Side-chain changes in a minibinder against a YHS domain protein

A loop tyrosine, flanked by arginines, marks the site where this 63-residue helical minibinder meets its target, a YHS domain protein from Bacteroidota. Nothing here is measured experimentally: the structures and the effects on binding are all computed predictions.

Target sequence: MRRSLTLSILSLSFFMVALSAKAQNQSYDTKHYNLKKGLAIQGYDPVAYFTENKAVEGDEKISVKINGVTYYFSSEANKQLFVKSPSKYEPEYGGYCAYAMATGDKVRIDPETFKIVDNKLYLFYNFRFTNTLKSWNKDESNLLPKAEREWGKIIGGK

Starting binder: PSPEDIEDEIDALKILLKLKIQKLKNLLGSGDMGAKNQAAIAETISQIIIISRLLAEQLRKAQ

Co-folded model of the target and the binder:
């Protein structure tokens, strides 16, 4: 009885590892990325937001393509940091507006309008007298959990 | 701006208008008469007016 139970536990553990690998591969599906001709963040450096706390345009000559998504970097050092841990620097919600994600809507962003919360990058719509980062800041404690739930629905795939 | 850019902006403005209208409904429905809530109501109304004007402008460009 103990040997039979032990074999079942090992088999279940192997199955759980396989499911995790499959789910991890699906996280790179490009259909939920805010891209223009495959380019993320309008060519802004995703690493510079974290290392410099500012929006820095990338150089097209310093680029990488990962699972169909192209990123530009302002330095080779930033590119190497990204390649080592892409999920650390990729923007939340596929690079769509975090404010609009609170209702599950995909809205374009201004790469200059961003916020880092708990080591995660959030981007915002900010054009023509409409700054959604200001609106977000007044209600973040309510909006952030909603955005997480709505994004979970989108990538959970129905 | 391309026709696609204009249409994308119309879609964005419609979504943002919906969000602001919902915020206004929540603020009005709270029953809070405090100065902070009144300021939030006034600001939200101002943003609805701005977004509506921008949306009308983009709709004219679309046709």
């Amino acid at each position: 009885m103990r040997r039979s139970l032990t074999l079942s536990i090992l088999s279940l553990s192997f199955f759980m590892v396989a499911l995790s690998a499959k789910a991890q591969n699906q996280s790179y599906d490009t259909k939920h990325y805010n891209l223009k001709k495959g380019l993320a963040i309008q060519g802004y450096d995703p690493v510079a937001y974290f290392t410099e706390n500012k929006a820095v345009e990338g150089d097209e000559k310093i680029s990488v393509k990962i699972n169909g998504v192209t990123y530009y970097f302002s330095s080779e050092a930033n590119k190497q940091l990204f390649v080592k841990s892409p999920s650390k620097y990729e923007p939340e919600y596929g690079g769509y507006c975090a404010y609009a994600m609170a209702t599950g809507d995909k809205v374009r962003i201004d790469p200059e309008t961003f916020k880092i919360v708990d080591n995660k990058l959030y981007l915002f719509y900010n054009f023509r007298f409409t700054n959604t980062l200001k609106s977000w800041n007044k209600d973040e404690s309510n909006l952030l959990p909603k955005a997480e739930r709505e994004w979970g629905k989108i990538i959970g795939g129905k | 701006p391309s026709p696609e850019d204009i249409e994308d902006e119309i879609d964005a403005l419609k979504i943002l208008l919906k969000l602001k209208i919902q915020k206004l409904k929540n603020l009005l429905g709270s029953g809070d008469m405090g100065a902070k809530n009144q300021a939030a109501i006034a600001e939200t109304i101002s943003q609805i007016i701005i977004i509506s004007r921008l949306l009308a402008e983009q709709l004219r460009k679309a046709q």

At the start, the binder's first helix lays Glu9, Ala12 and Leu16 against that tyrosine, target Tyr125, while its second helix reaches target Arg128 and Thr130. Every change is in the binder, and each mutant is built from and compared with the baseline, the best design so far.

1. Q: Does p.Leu54Asp make this design a weaker binder? A: No, it is predicted to be a much stronger one. Binder Leu54, on the second helix, only rests against target Arg128; aspartate keeps that contact and adds a salt bridge. Binder Glu9 also pairs with the arginine, while binder Glu57 lets go of it. A nearby carboxylate probably suits this positive residue better than a hydrocarbon does. The mutant becomes the baseline.

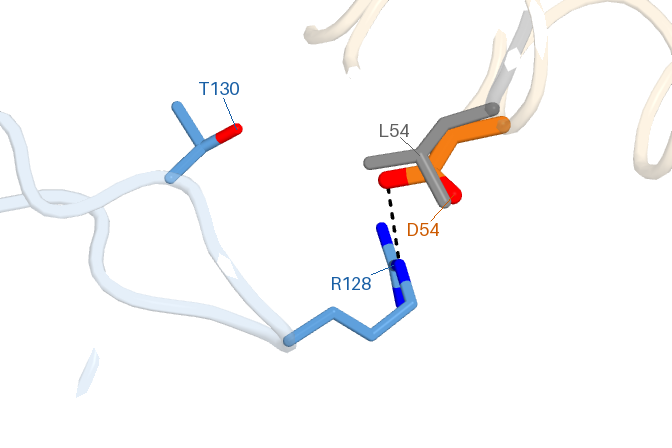
Close-up of p.Leu54Asp beside target Arg128 and Thr130, with the old side chain gray, the new one orange and target residues blue. Each close-up shows one of several predicted models, with close polar atoms joined by dashes; the discussion ignores those that don't recur across predictions.

2. Q: Is p.Asp8Ser with p.Leu16Val and p.Asp54Glu an upgrade over the baseline? A: No, it is a predicted downgrade. Binder Ser8 gains a hydrogen bond to the backbone of target Lys106, and Glu54 keeps the bridge to target Arg128. Val16 retains target Tyr125 but trades Tyr99 and Thr132 for Thr130. The binder shifts, its Ile15 loses its packing, and its Asp11 approaches the like-charged target Asp105. Any of these could contribute.

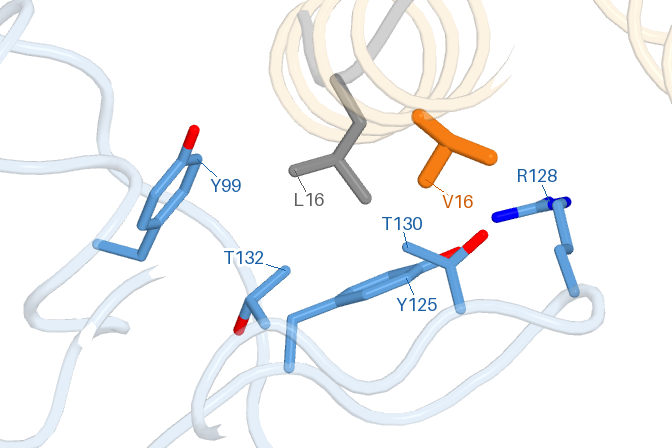
Close-up of p.Leu16Val with target Tyr99, Tyr125, Thr130 and Thr132.

3. Q: Is the mutant carrying p.Leu16Val, p.Lys18Arg and p.Ala42Lys an improvement? A: No, modelled binding takes a large step backward. The mutant cannot be placed reliably on the target. Binder Lys18 and Ala42 have no lasting contacts in the baseline, so suspicion falls on shortening Leu16, though this mutant does not isolate it.

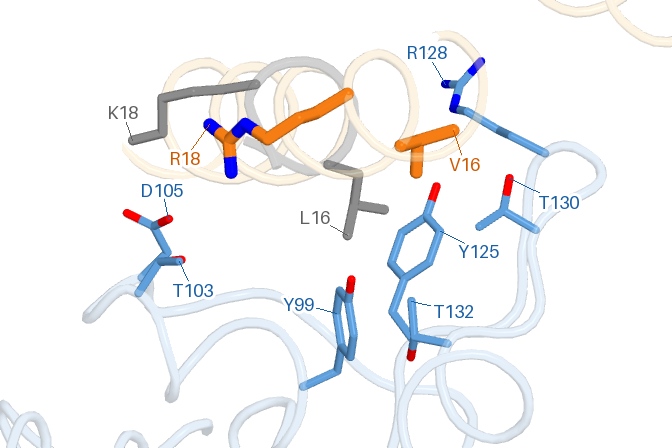
Close-up of p.Leu16Val and p.Lys18Arg with target Tyr99, Asp105 and Tyr125.

4. Q: What happens to binding with p.Leu16Ala, p.Glu43His and p.Ile51Val? A: It is predicted to fall sharply, and no dependable complex emerges. Alanine removes most of the side chain lying against target Tyr99, Tyr125 and Thr132. On the second helix, histidine replaces the acid paired with target Lys138, and valine trims the residue touching target Thr130. Their separate costs are unknown.

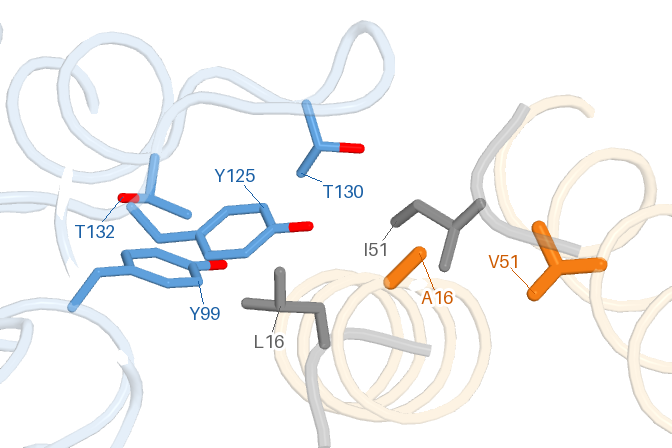
Close-up of p.Leu16Ala and p.Ile51Val with target Tyr99, Tyr125, Thr130 and Thr132.

5. Q: Which way does affinity move with p.Leu19Tyr? A: Steeply downward, by prediction. Binder Leu19, on the first helix, fits against the target's helical Tyr99, Ala100 and Thr103. Tyrosine keeps the others but loses Ala100, suggesting that its broad, rigid ring cannot settle as closely.

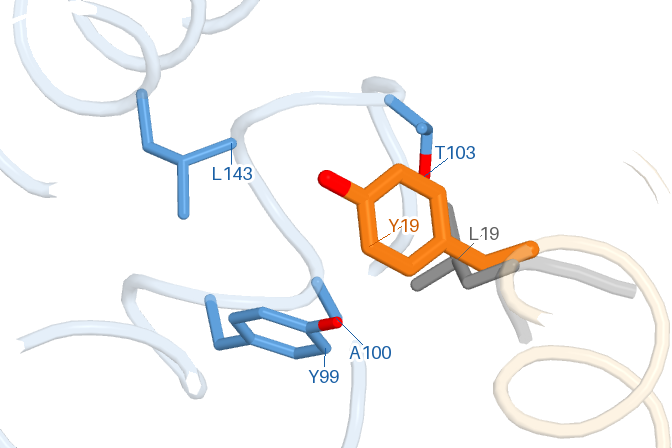
Close-up of p.Leu19Tyr with target Tyr99, Ala100 and Thr103.

6. Q: Do p.Leu13Tyr, p.Ile15Glu and p.Asp54Glu make a weaker binder? A: Yes, a far weaker one in the model. The binder sits differently, with Glu15 leaving target Asp105 for a salt bridge and a backbone hydrogen bond with target Arg108. Binder Glu54 loses target Arg128, which Tyr13 only grazes. An acid at position 15 may be repelled by target Asp105, and its new salt bridge does not rescue the combination.

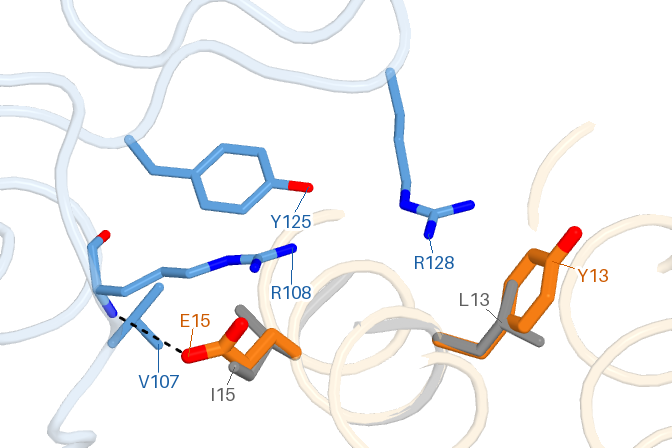
Close-up of p.Ile15Glu and p.Leu13Tyr with target Val107, Arg108, Tyr125 and Arg128, the old binder laid onto the new pose.

7. Q: Is p.Leu13Tyr with p.Leu19Gly and p.Glu43Ala an upgrade? A: No, it is a large computed downgrade, with no trustworthy placement. Glycine strips away the side chain touching target Tyr99, Ala100 and Thr103, and tends to destabilize helices. Binder Ala43 also lacks the charge that pairs with target Lys138. No single change can be blamed.

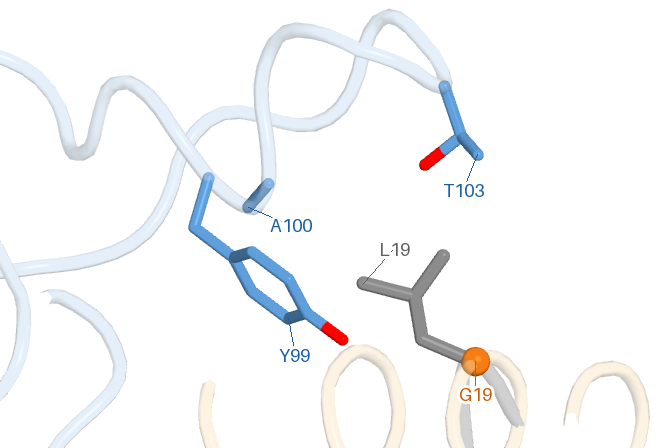
Close-up of p.Leu19Gly with target Tyr99, Ala100 and Thr103, the mutant laid onto the baseline's pose.

8. Q: Does the mutant with p.Glu9Leu, p.Ile50Val and p.Ile51Leu improve on the baseline? A: No, its predicted binding is far poorer and its position uncertain. Binder Glu9 forms salt bridges with target Arg108 and Arg128 and a hydrogen bond with Tyr125, none of which leucine can make. That seems a greater loss than the conservative swaps beside target Phe129 and Thr130, although they may contribute.

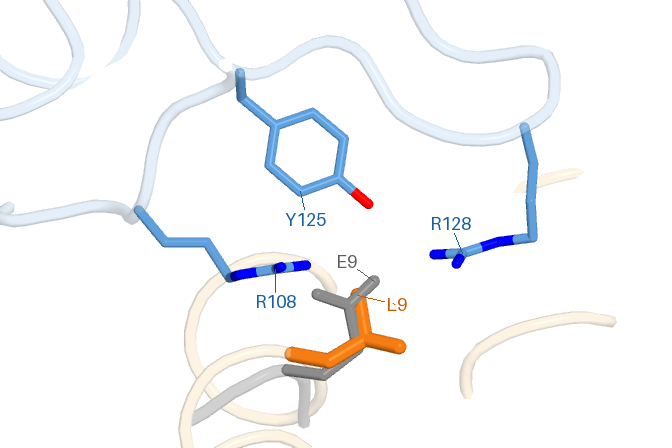
Close-up of p.Glu9Leu with target Arg108, Tyr125 and Arg128, the mutant laid onto the baseline's pose.

9. Q: If p.Leu13Thr, p.Ile15Ala and p.Asp54Pro are introduced, what happens to binding? A: It is expected to decrease greatly. Binder Thr13 gives up already faint contacts, Ala15 keeps target Asp105 but no longer reaches Val107, and Pro54 merely brushes target Arg128. Lost packing, the missing salt bridge and proline's strain on a helix are all plausible causes.

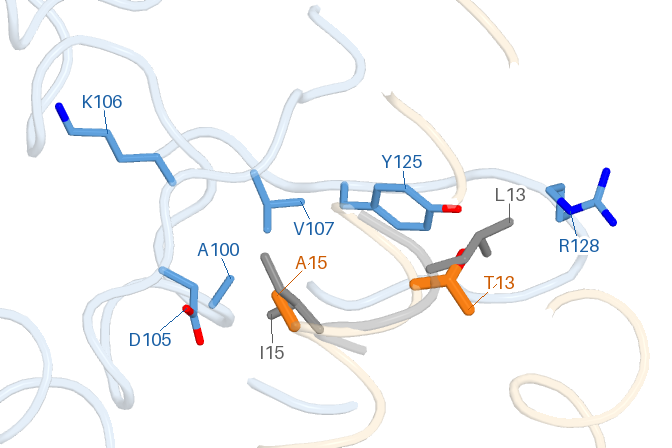
Close-up of p.Ile15Ala and p.Leu13Thr with target Asp105, Val107, Tyr125 and Arg128.

10. Q: In which direction does p.Leu16Val alone move affinity? A: Far downward in the prediction, leaving no reliable pose. Valine is shorter than leucine and less comfortable in a helix. This baseline apparently relies on leucine's reach across target Tyr99, Tyr125 and Thr132, though the milder loss in mutant 2 suggests that surrounding residues alter the cost.

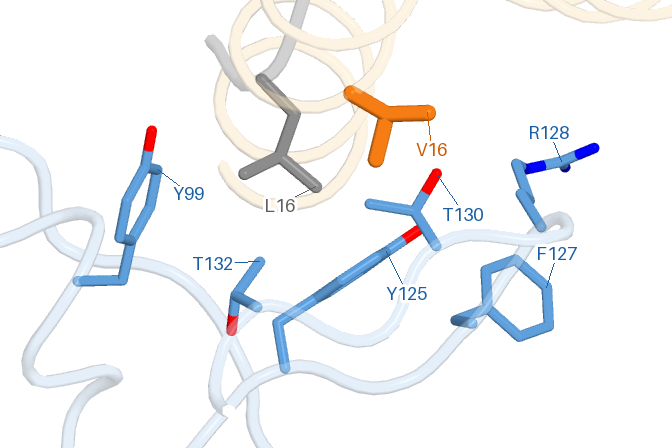
Close-up of p.Leu16Val with target Tyr99, Tyr125, Phe127 and Thr132.

11. Q: Do p.Asp5Glu, p.Leu16Val and p.Asn26Asp weaken the binder? A: Yes, computed binding is much weaker. Neither new acid holds a target contact. Val16 again exchanges target Tyr99 and Thr132 for Thr130, and the binder slides, breaking the hydrogen bond from its Glu9 to target Tyr125. The valine could account for the loss, as it does alone.

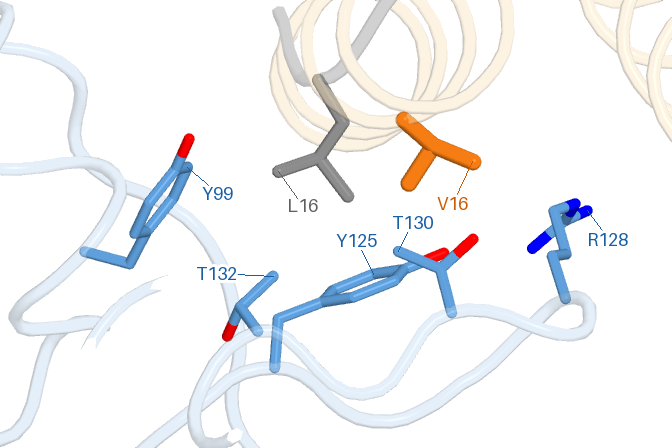
Close-up of p.Leu16Val with target Tyr99, Tyr125, Arg128 and Thr130.

12. Q: Is p.Ala12Phe an upgrade for binding? A: No, it is a severe predicted downgrade, without a convincing bound arrangement. Binder Ala12 tucks its methyl group against target Arg108 and Tyr125. A phenyl ring probably has no room where the first helix passes so close.

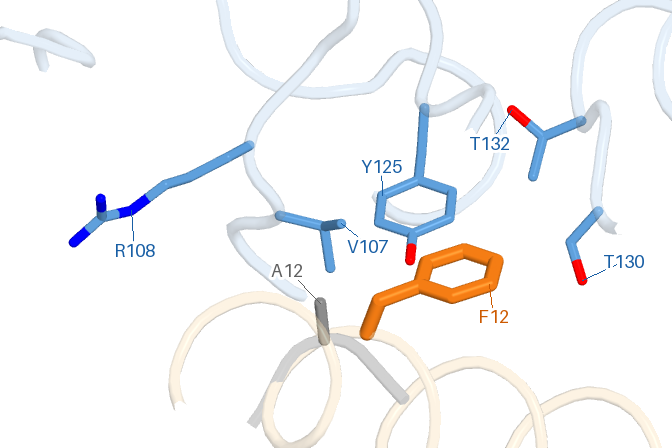
Close-up of p.Ala12Phe with target Val107, Arg108 and Tyr125.

13. Q: Is the p.Leu16Gln mutant an improvement? A: No, it is a long step backward in modelled binding, and its contacts cannot be assigned. Glutamine has ample length but brings a polar amide to the rings of target Tyr99 and Tyr125. The position seems to want a nonpolar side chain.

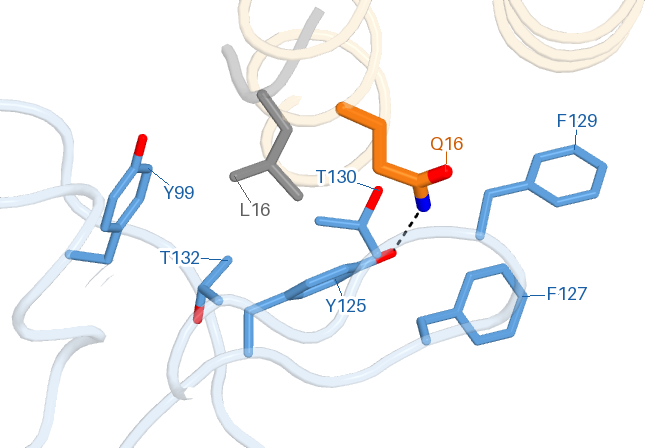
Close-up of p.Leu16Gln with target Tyr99, Tyr125 and Thr132.

14. Q: What happens to binding with p.Leu16Tyr? A: Predicted binding drops heavily, and the binder finds no secure position. An aromatic ring might seem a good partner for target Tyr99 and Tyr125, but tyrosine is probably too large or too flat for the space leucine fills.

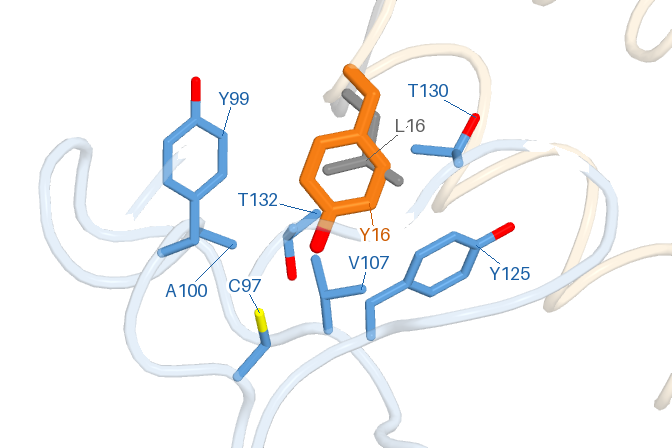
Close-up of p.Leu16Tyr with target Tyr99, Val107, Tyr125 and Thr132.

15. Q: Which way does affinity go with p.Glu9Arg, p.Ala12Leu and p.Leu19Tyr? A: Sharply downward as computed, with no credible complex. Binder Arg9 would face the like-charged target Arg108 and Arg128, and Leu12 adds bulk at a close approach. Binder Tyr19 is already unfavorable alone, so the others' shares remain unclear.

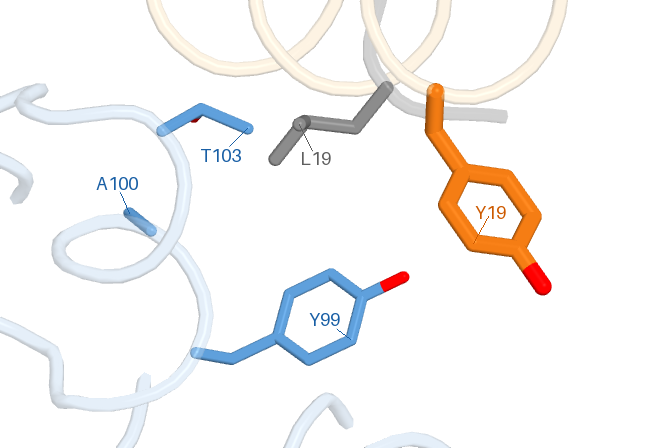
Close-up of p.Leu19Tyr beside target Tyr99, Ala100 and Thr103.

16. Q: Do p.Asp8Ser, p.Asp11Arg and p.Ile15Phe make a weaker binder? A: No, a stronger one is predicted. Binder Phe15 keeps isoleucine's contacts with target Asp105 and Val107 and extends to Tyr99 and Ala100. Arg11, replacing an acid with no steady partner, lies against target Lys106 and hydrogen-bonds to its backbone. Ser8, like the aspartate, only skims target Arg108. As the binder shifts, its Leu16 trades target Tyr99 and Thr132 for Arg128 and Thr130, and its Glu9 loses the hydrogen bond to target Tyr125. Broader packing and the backbone bond may both help, but neither is isolated. All three changes enter the baseline.

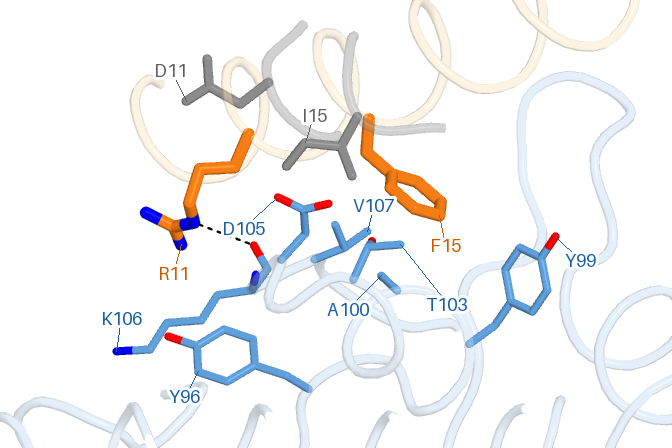
Close-up of p.Ile15Phe and p.Asp11Arg with target Tyr99, Ala100, Asp105, Lys106 and Val107.

17. Q: Is p.Lys18Phe with p.Leu19Met and p.Asp54Pro an upgrade over this baseline? A: No, it is a major predicted downgrade. Binder Met19 keeps target Tyr99 and adds Thr130 and Thr132, but Phe18 forfeits a salt bridge to target Asp105, and Pro54 the one to target Arg128. Extra packing apparently cannot offset lost charge pairs and a proline within a helix.

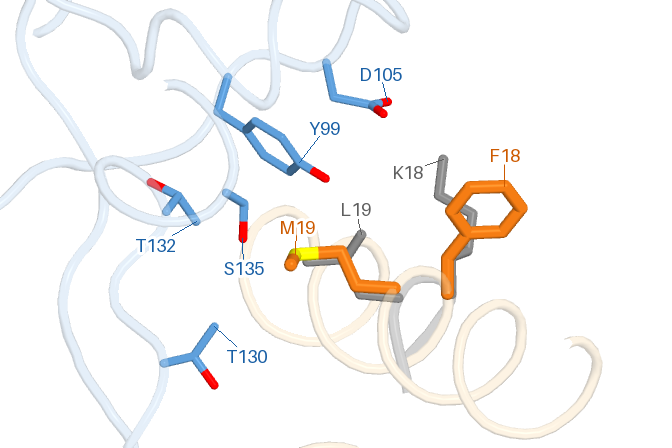
Close-up of p.Leu19Met and p.Lys18Phe with target Tyr99, Asp105, Thr130 and Thr132.

18. Q: Is the mutant with p.Leu16Val, p.Leu19Glu and p.Ser30Ala an improvement? A: No, its predicted binding is about on par, and the baseline stays. Binder Val16 retains only target Tyr125, Glu19 adds a hydrogen bond while still resting on target Tyr99, and position 30 remains out of steady contact. Binder Lys20 gains a hydrogen bond to the backbone of target Phe129. These bonds, or binder Phe15 now covering target Tyr99, may explain why valine is tolerated here.

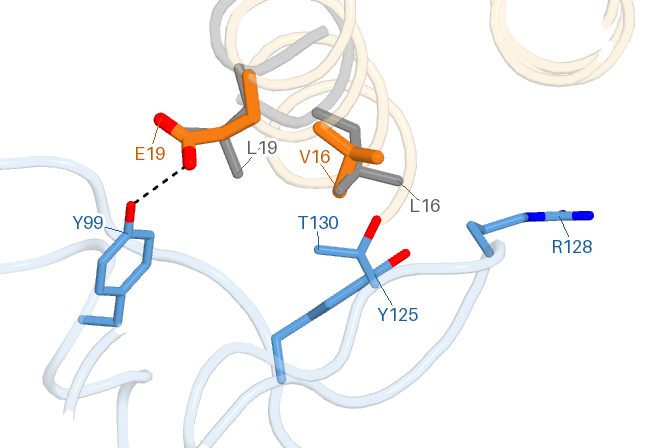
Close-up of p.Leu16Val and p.Leu19Glu with target Tyr99, Tyr125, Arg128 and Thr130.

The best-ranked design is mutant 16, which carries p.Asp8Ser, p.Asp11Arg, p.Ile15Phe and p.Leu54Asp. It is predicted to bind far better than the start, through a confidently modelled interface.

Final binder: PSPEDIESEIRALKFLLKLKIQKLKNLLGSGDMGAKNQAAIAETISQIIIISRDLAEQLRKAQ

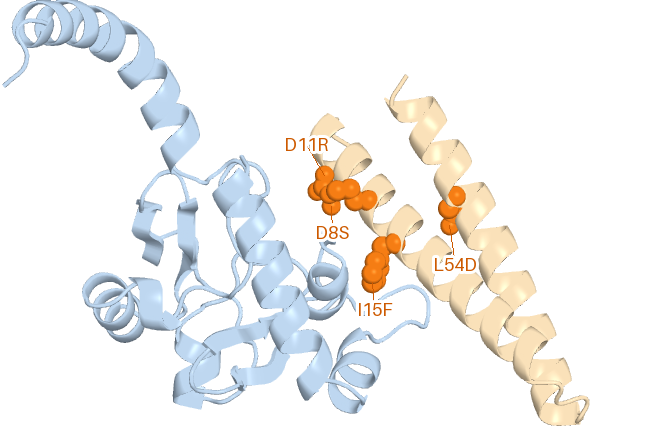
The whole final complex, with the target pale blue, the binder pale orange and side chains that differ from the start as orange spheres.

Against this largely loop-built site, the predictions favor a nonpolar stripe on the binder's first helix, bordered by matching charges. The stripe has a small Ala12 against target Tyr125, Phe15 across target Tyr99, Ala100, Asp105 and Val107, Leu16 on target Tyr125 and Thr130, and Leu19 on target Tyr99. Among the charges, binder Asp54 opposite target Arg128 has the clearest support. Binder Glu9 pairs with target Arg108 and Arg128, Lys18 with target Asp105 and Asp5 with target Lys36, while Arg11 reaches the backbone of target Lys106.

The predictions disfavor phenylalanine at binder position 12, glutamine or tyrosine at 16, and tyrosine at 19. Valine at 16 is costly except in one combination. On the less direct evidence of combined changes, they also argue against removing the acid at 9, placing alanine or glutamate at 15 or glycine at 19, and putting proline at 54.